# Mutating a helical minibinder against the flagellar repressor FlbT

The target, the flagellar biosynthesis repressor FlbT from Alphaproteobacteria: MHSETQSVAIEPGRTFIINGAVVKIDDNGSSLKLDSTASLLTEDHILTEEQATTPAKRIYLMLLSMHINPGAYRTYYIPFMDRMIEFLRGCEIREVRQGLMTILKCVESGRYSEALEACRALMLFESNILQDGAVAQ

The starting minibinder, 77 residues long: MKKEIKEEIRKILFEIFIKFLEKFFKIFKKKLKKPKEKKIKKGDKESPDDELDAPAKKFLKIFIKLWELYEKIAELI

The site is a mostly helical surface. Target residues Y77, I78, M81, I85, L88, M101 and L104 form a hydrophobic patch, bordered by the target's charged R74, D82, R89, R97, K105 and E108. The binder lays two helices across it.

Every structure and outcome described here is a computational prediction, not a measurement. Each trial mutates the best design so far, called the parent.

## Trial 1: D50→S/I64→M/E68→Y

On binder helix 2, D50 grazes target G110 and Y112, I64 rests against target L104, K105 and E108, and E68 contacts target M101 and pairs with K105. The variant ranks level with the parent, which is kept. M64 adds target M101, while S50 loses contact and Y68 loses the salt bridge, so gains and losses may cancel.

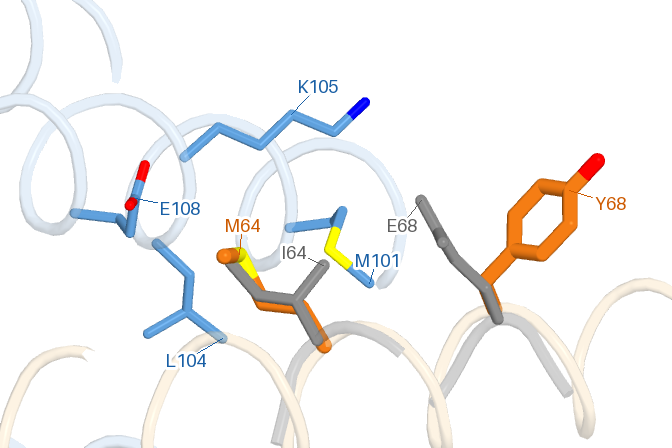
I64→M/E68→Y, with old side chains gray, new ones orange, and target M101, L104, K105 and E108 blue. The close-ups each come from a single predicted structure, whose polar contacts are dashed; the text counts only contacts that most of the models share.

## Trial 2: L21→D/K45→R/E71→R

Binder L21, on helix 1, brushes target L88, loop residue K45 has no steady contact, and E71, on helix 2, pairs with target R97. This combination ranks far lower. No reliable pose emerges, but plausible causes are a carboxylate beside the hydrophobic patch and an arginine facing target R97.

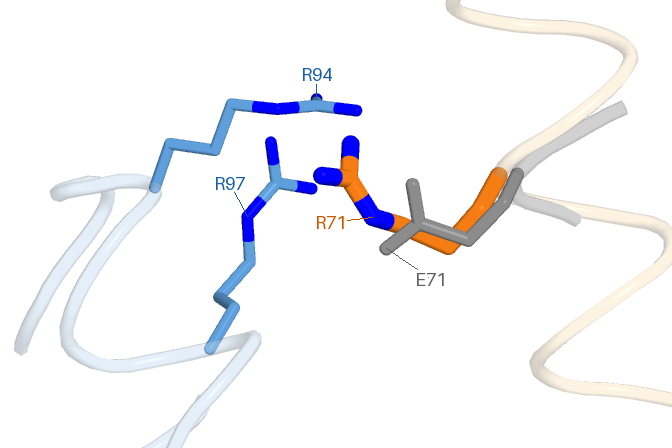
E71→R near target R94 and R97, with the variant laid onto the parent's pose.

## Trial 3: I18→D/L32→E/F63→E

Binder I18 lies against target L88 and R89, L32 against target R74 and I78, and F63 against target M81, I85 and L104. The variant is expected to be a much weaker binder. It cannot be placed with confidence, probably because burying carboxylates strips them of water while sacrificing hydrophobic packing.

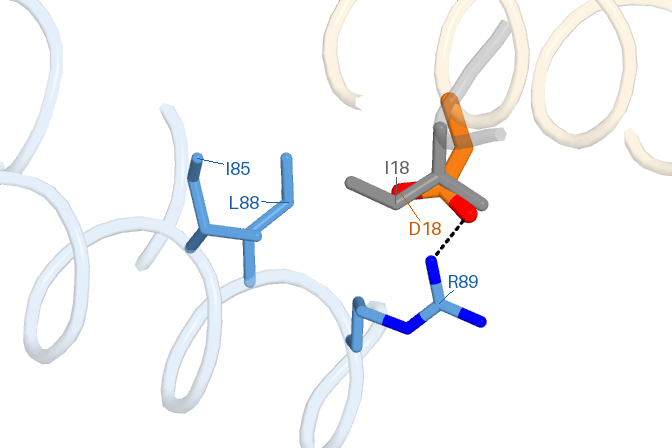
I18→D beside target I85, L88 and R89.

## Trial 4: F59→R/W67→Y

On helix 2, F59 skims target Y77 and M81, while W67 spans target L88, R97, L100, M101 and L104. The change is computed to be neutral. R59 has no steady contact and Y67 keeps only target R97 and M101, suggesting that the large indole ring is dispensable.

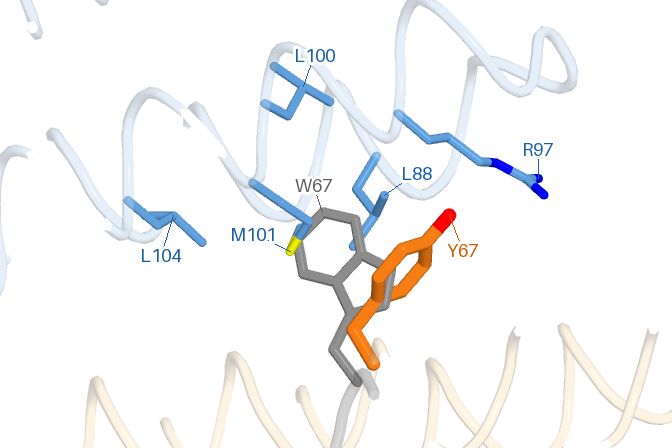
W67→Y among target L88, R97, L100, M101 and L104.

## Trial 5: K19→R/F25→R

On helix 1, K19 makes no lasting contact, and F25 covers target I78, M81, D82 and I85. The ranking hardly moves. R25 still meets target M81 and I85 and forms a salt bridge with D82. The position seems to straddle the patch's edge, accommodating an aliphatic stem with a charged tip.

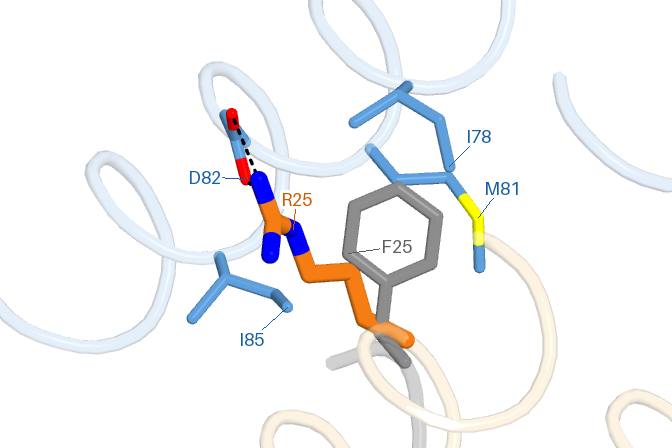
F25→R with target I78, M81, D82 and I85.

## Trial 6: I18→A/D50→G/D53→K

Binder I18 touches target L88 and R89, D50 grazes target G110 and Y112, and D53 pairs with target R74. In silico, the variant matches the parent. A18 keeps only target R89, G50 gains a backbone hydrogen bond to target Y112, and K53 meets target Y73 near the like-charged R74. Water may soften that repulsion at the rim.

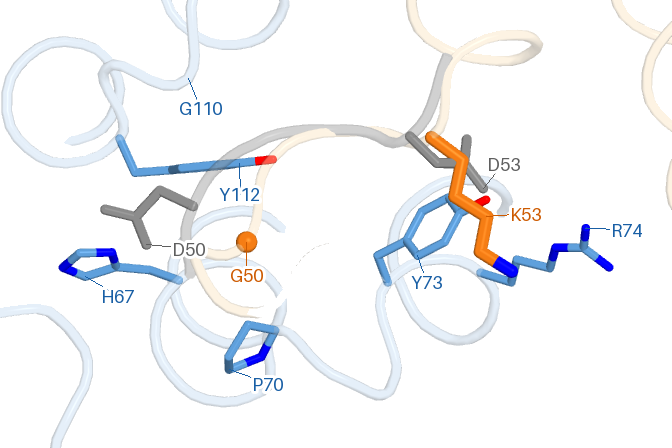
D53→K/D50→G near target Y73, R74, G110 and Y112.

## Trial 7: L52→I/A56→R/F63→M

Along helix 2, L52 contacts target Y73 and Y77, A56 target Y77, and F63 target M81, I85 and L104. Predicted binding is essentially unchanged. I52 now meets target Y73 and R74, R56 lies along both tyrosines, and M63 retains target M81 and L104. A flexible hydrophobic chain apparently suffices at binder position 63.

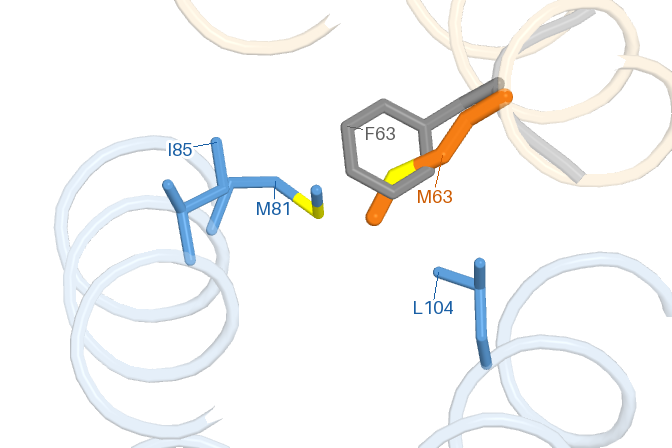
F63→M against target M81, I85 and L104.

## Trial 8: F25→L/D49→H

Binder F25 sits on target I78, M81, D82 and I85, and D49, on helix 2, just reaches target P70. The two designs rank alike. L25 gives up only target I78, while H49 rests on target P70 and hydrogen bonds to the backbone of target N19. Leucine probably preserves enough of the ring's packing.

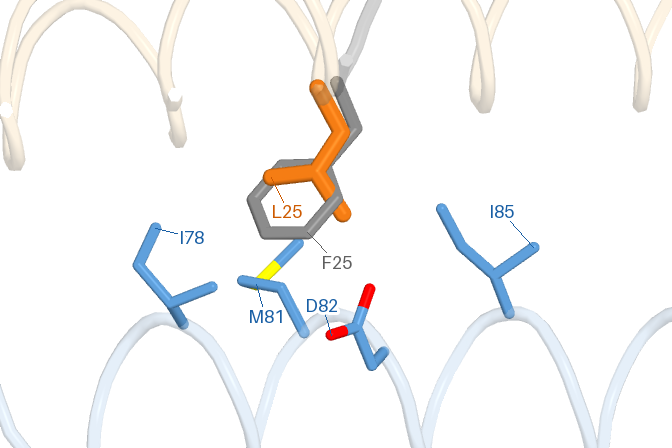
F25→L with target I78, M81, D82 and I85.

## Trial 9: L52→N/L60→P

Binder L52 leans on target Y73 and Y77, and L60 on target M81, V107 and E108. The pair is predicted to destabilize the complex. N52 loses contact, P60 only grazes target E108, and binder W67 leaves target L100 and L104. Proline cannot donate a backbone hydrogen bond and may distort helix 2, though losing either leucine could also matter.

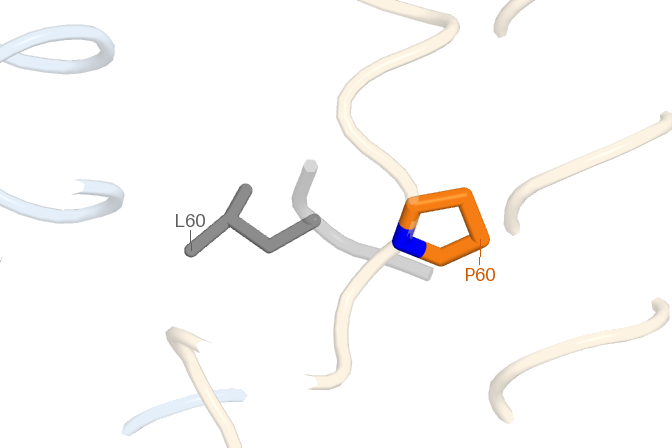
L60→P, with the earlier binder laid onto the variant's pose.

## Trial 10: F17→M/A56→Y

F17, on helix 1, touches target L88, and A56, on helix 2, touches target Y77. The variant ranks higher and becomes the parent. Y56 both packs against target Y77 and hydrogen bonds to it, while M17 has no steady contact. Binder L21 gains target M81 and I85, although binder L60 loses target M81 and V107. Tyrosine's reach and hydroxyl group offer the likelier explanation, but neither mutation is tested alone.

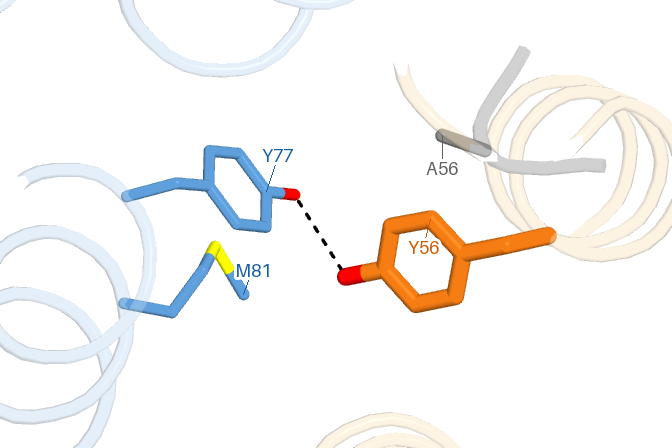
A56→Y near target Y77 and M81, with the earlier binder laid onto the variant's pose.

## Trial 11: E22→T/K57→P

E22, on helix 1, lies against target I85 and forms a salt bridge with target R89; K57, on helix 2, brushes target E108. These mutations are computed to be unfavorable. The pose shifts, T22 offers target R89 only a hydrogen bond, and binder E15 also loses its bridge to that arginine. P57 makes no steady contact. Lost charge pairing, a helix strained by proline, or both could be responsible.

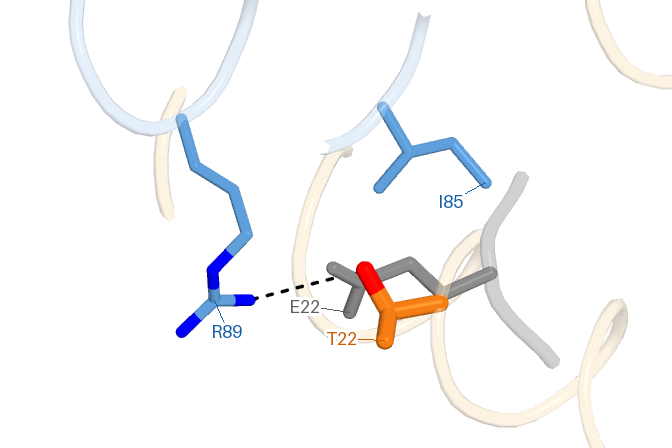
E22→T beside target I85 and R89.

## Trial 12: D50→E/E75→K

Binder D50 has no steady partner in this parent, and E75, near the end of helix 2, pairs with target R94. The ranking stays about the same. E50 remains free and K75 only skims target R94, so this peripheral salt bridge seems to contribute little.

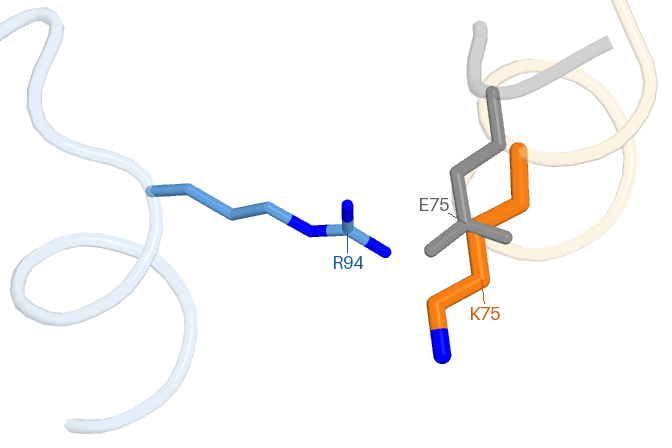
E75→K next to target R94.

## Trial 13: F59→H/W67→M/A74→I

On helix 2, F59 and A74 lack steady contacts, and W67 now rests on target L88 and M101. The variant outperforms the parent in silico and replaces it. H59 hydrogen bonds to target Y77, M67 keeps both of tryptophan's partners, and I74 stays off the target. Binder Y56 also gains target Y73. Giving the target's Y77 a polar partner may explain the improvement, though the three effects cannot be separated.

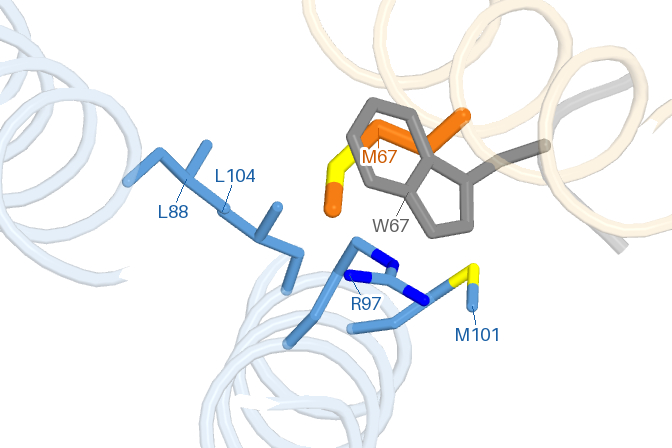
W67→M among target L88, R97, M101 and L104.

## Trial 14: F25→L/K42→I/P48→M

Binder F25 still covers target I78, M81, D82 and I85, whereas K42 in the loop and P48 on helix 2 have no lasting partners. The computed effect is negligible. L25 holds target M81 and I85, and I42 and M48 stay uninvolved. Again, binder position 25 appears not to need a ring.

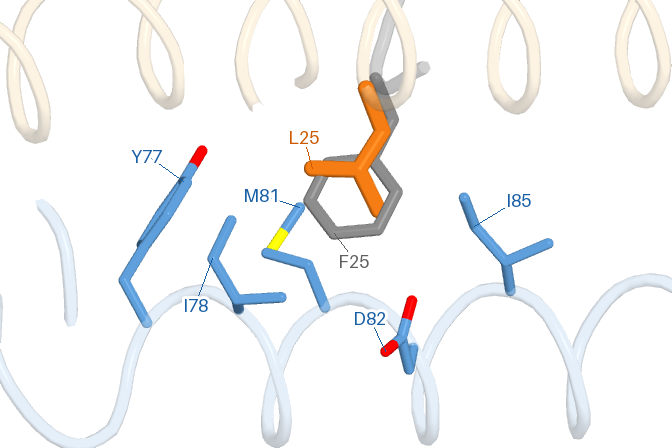
F25→L with target Y77, I78, M81, D82 and I85.

## Trial 15: I18→V/D49→N

Binder I18 contacts target L88 and R89, and D49 now forms a salt bridge with target R74. The variant is expected to bind about as well as the parent. V18 keeps only target R89, and N49 loses the bridge. As with alanine earlier, a smaller nonpolar residue seems acceptable at binder position 18.

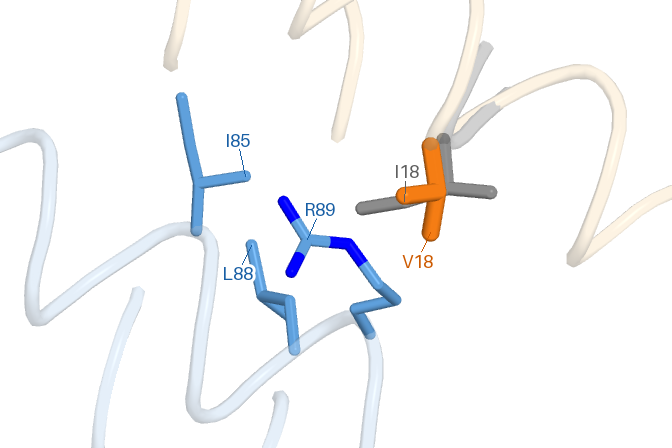
I18→V beside target I85, L88 and R89.

## Trial 16: F25→M/D53→Y/Y56→L

Binder F25 spans target I78, M81, D82 and I85. D53 touches target Y73 and pairs with R74, while binder Y56 contacts both of these and target Y77. The variant underperforms in silico. M25 keeps target I78 and M81, Y53 trades the salt bridge for wider packing, and L56 reaches only target Y77. Since binder positions 25 and 53 tolerate other mutations, losing Y56 is the leading suspect, though an unproven one.

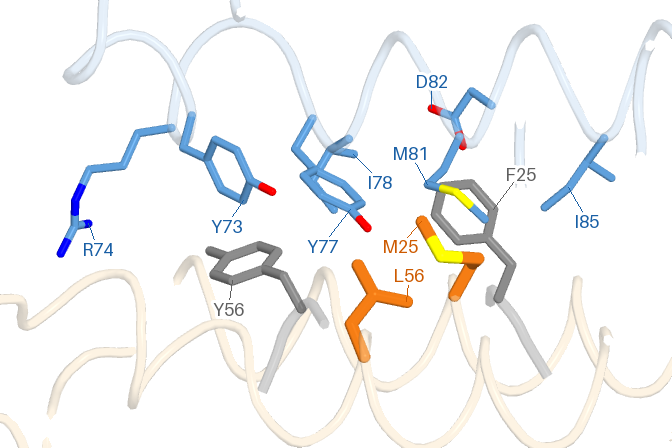
F25→M/Y56→L with target Y73, R74, Y77, I78, M81, D82 and I85.

## Trial 17: D49→F/L52→I/L60→A

Binder D49 pairs with target R74, L52 leans on that same arginine, and L60 nestles among target Y77, M81, L104, V107 and E108. The result ranks on a par with the parent. F49 loses contact and I52 stays on target R74. A60 retains target Y77, L104 and E108, along with a backbone hydrogen bond to that tyrosine. Compared with proline, this hints that helix geometry matters more here than bulk.

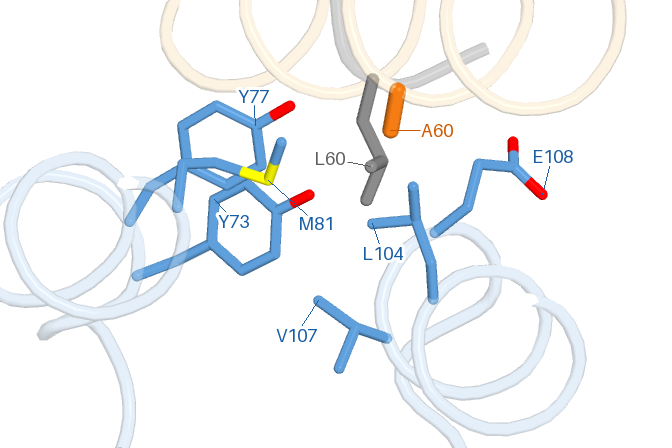
L60→A among target Y77, M81, L104, V107 and E108.

## Trial 18: D49→H/E68→G

Binder D49 and E68 form salt bridges with target R74 and K105, respectively. Predicted stability scarcely changes. H49 settles against target P70, and G68 only grazes target M101. Both bridges seem expendable, perhaps because exposed charges are already well solvated.

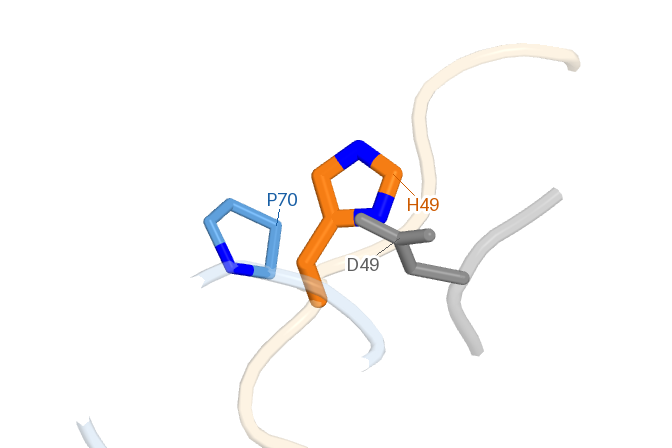
D49→H near target P70, with the earlier binder laid onto the variant's pose.

## Trial 19: L52→K/I64→M/Y70→W

On helix 2, L52 touches target R74, I64 target L104, K105 and E108, and Y70 target R97. The variant ranks about equally, so the parent stays. All three positions keep their partners and M64 adds target M101, while binder E68 loses its bridge to target K105. Largely preserved packing probably accounts for the tie.

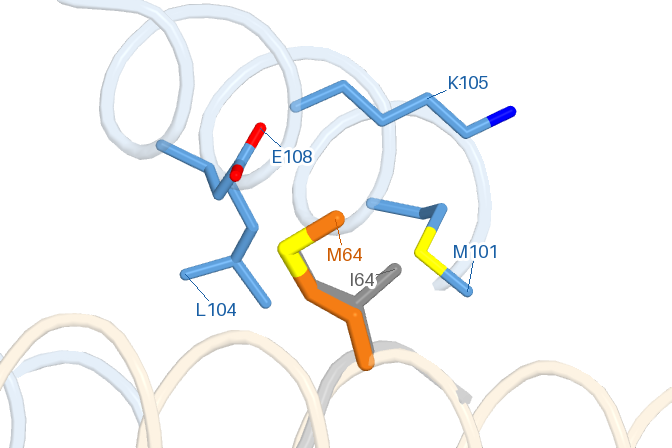
I64→M with target M101, L104, K105 and E108.

## The final design

The best design comes from trial 13, carries F17→M/A56→Y/F59→H/W67→M/A74→I, and ranks far higher than the start, with a confidently predicted interface.

Its sequence: MKKEIKEEIRKILFEIMIKFLEKFFKIFKKKLKKPKEKKIKKGDKESPDDELDAPYKKHLKIFIKLMELYEKIIELI

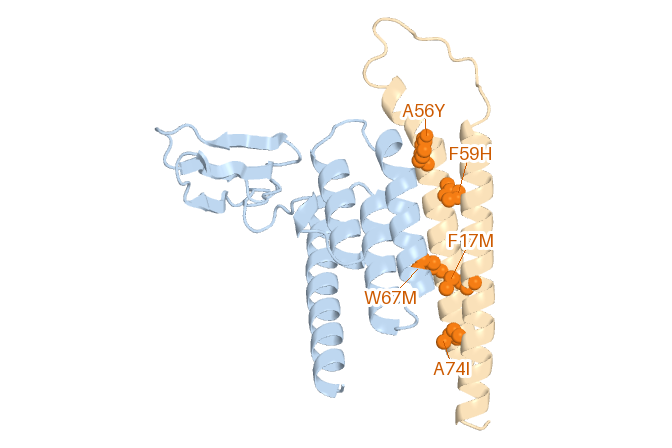
The final complex, with the target pale blue, the binder pale orange, and side chains that differ from the start as orange spheres.

## What FlbT wants from a binder

The predictions favor nonpolar coverage of the target's hydrophobic patch by binder positions 18, 25, 28 and 32 on helix 1 and 60, 63, 64 and 67 on helix 2. Size is flexible: smaller residues are tolerated at 18, 25, 60, 63 and 67, and 25 also accepts arginine beside target D82.

Around target Y77, they favor rings that can hydrogen bond, namely tyrosine at binder position 56 and histidine at 59, although each arrives with other mutations. They also support keeping binder E22 and E71 acidic, opposite target R89 and R97, whereas salt bridges from binder positions 49, 53, 68 and 75 appear optional.

The changes to avoid, all inferred from combined mutations, are acidic residues at binder positions 18, 21, 32 and 63, arginine at 71, and proline in the body of helix 2.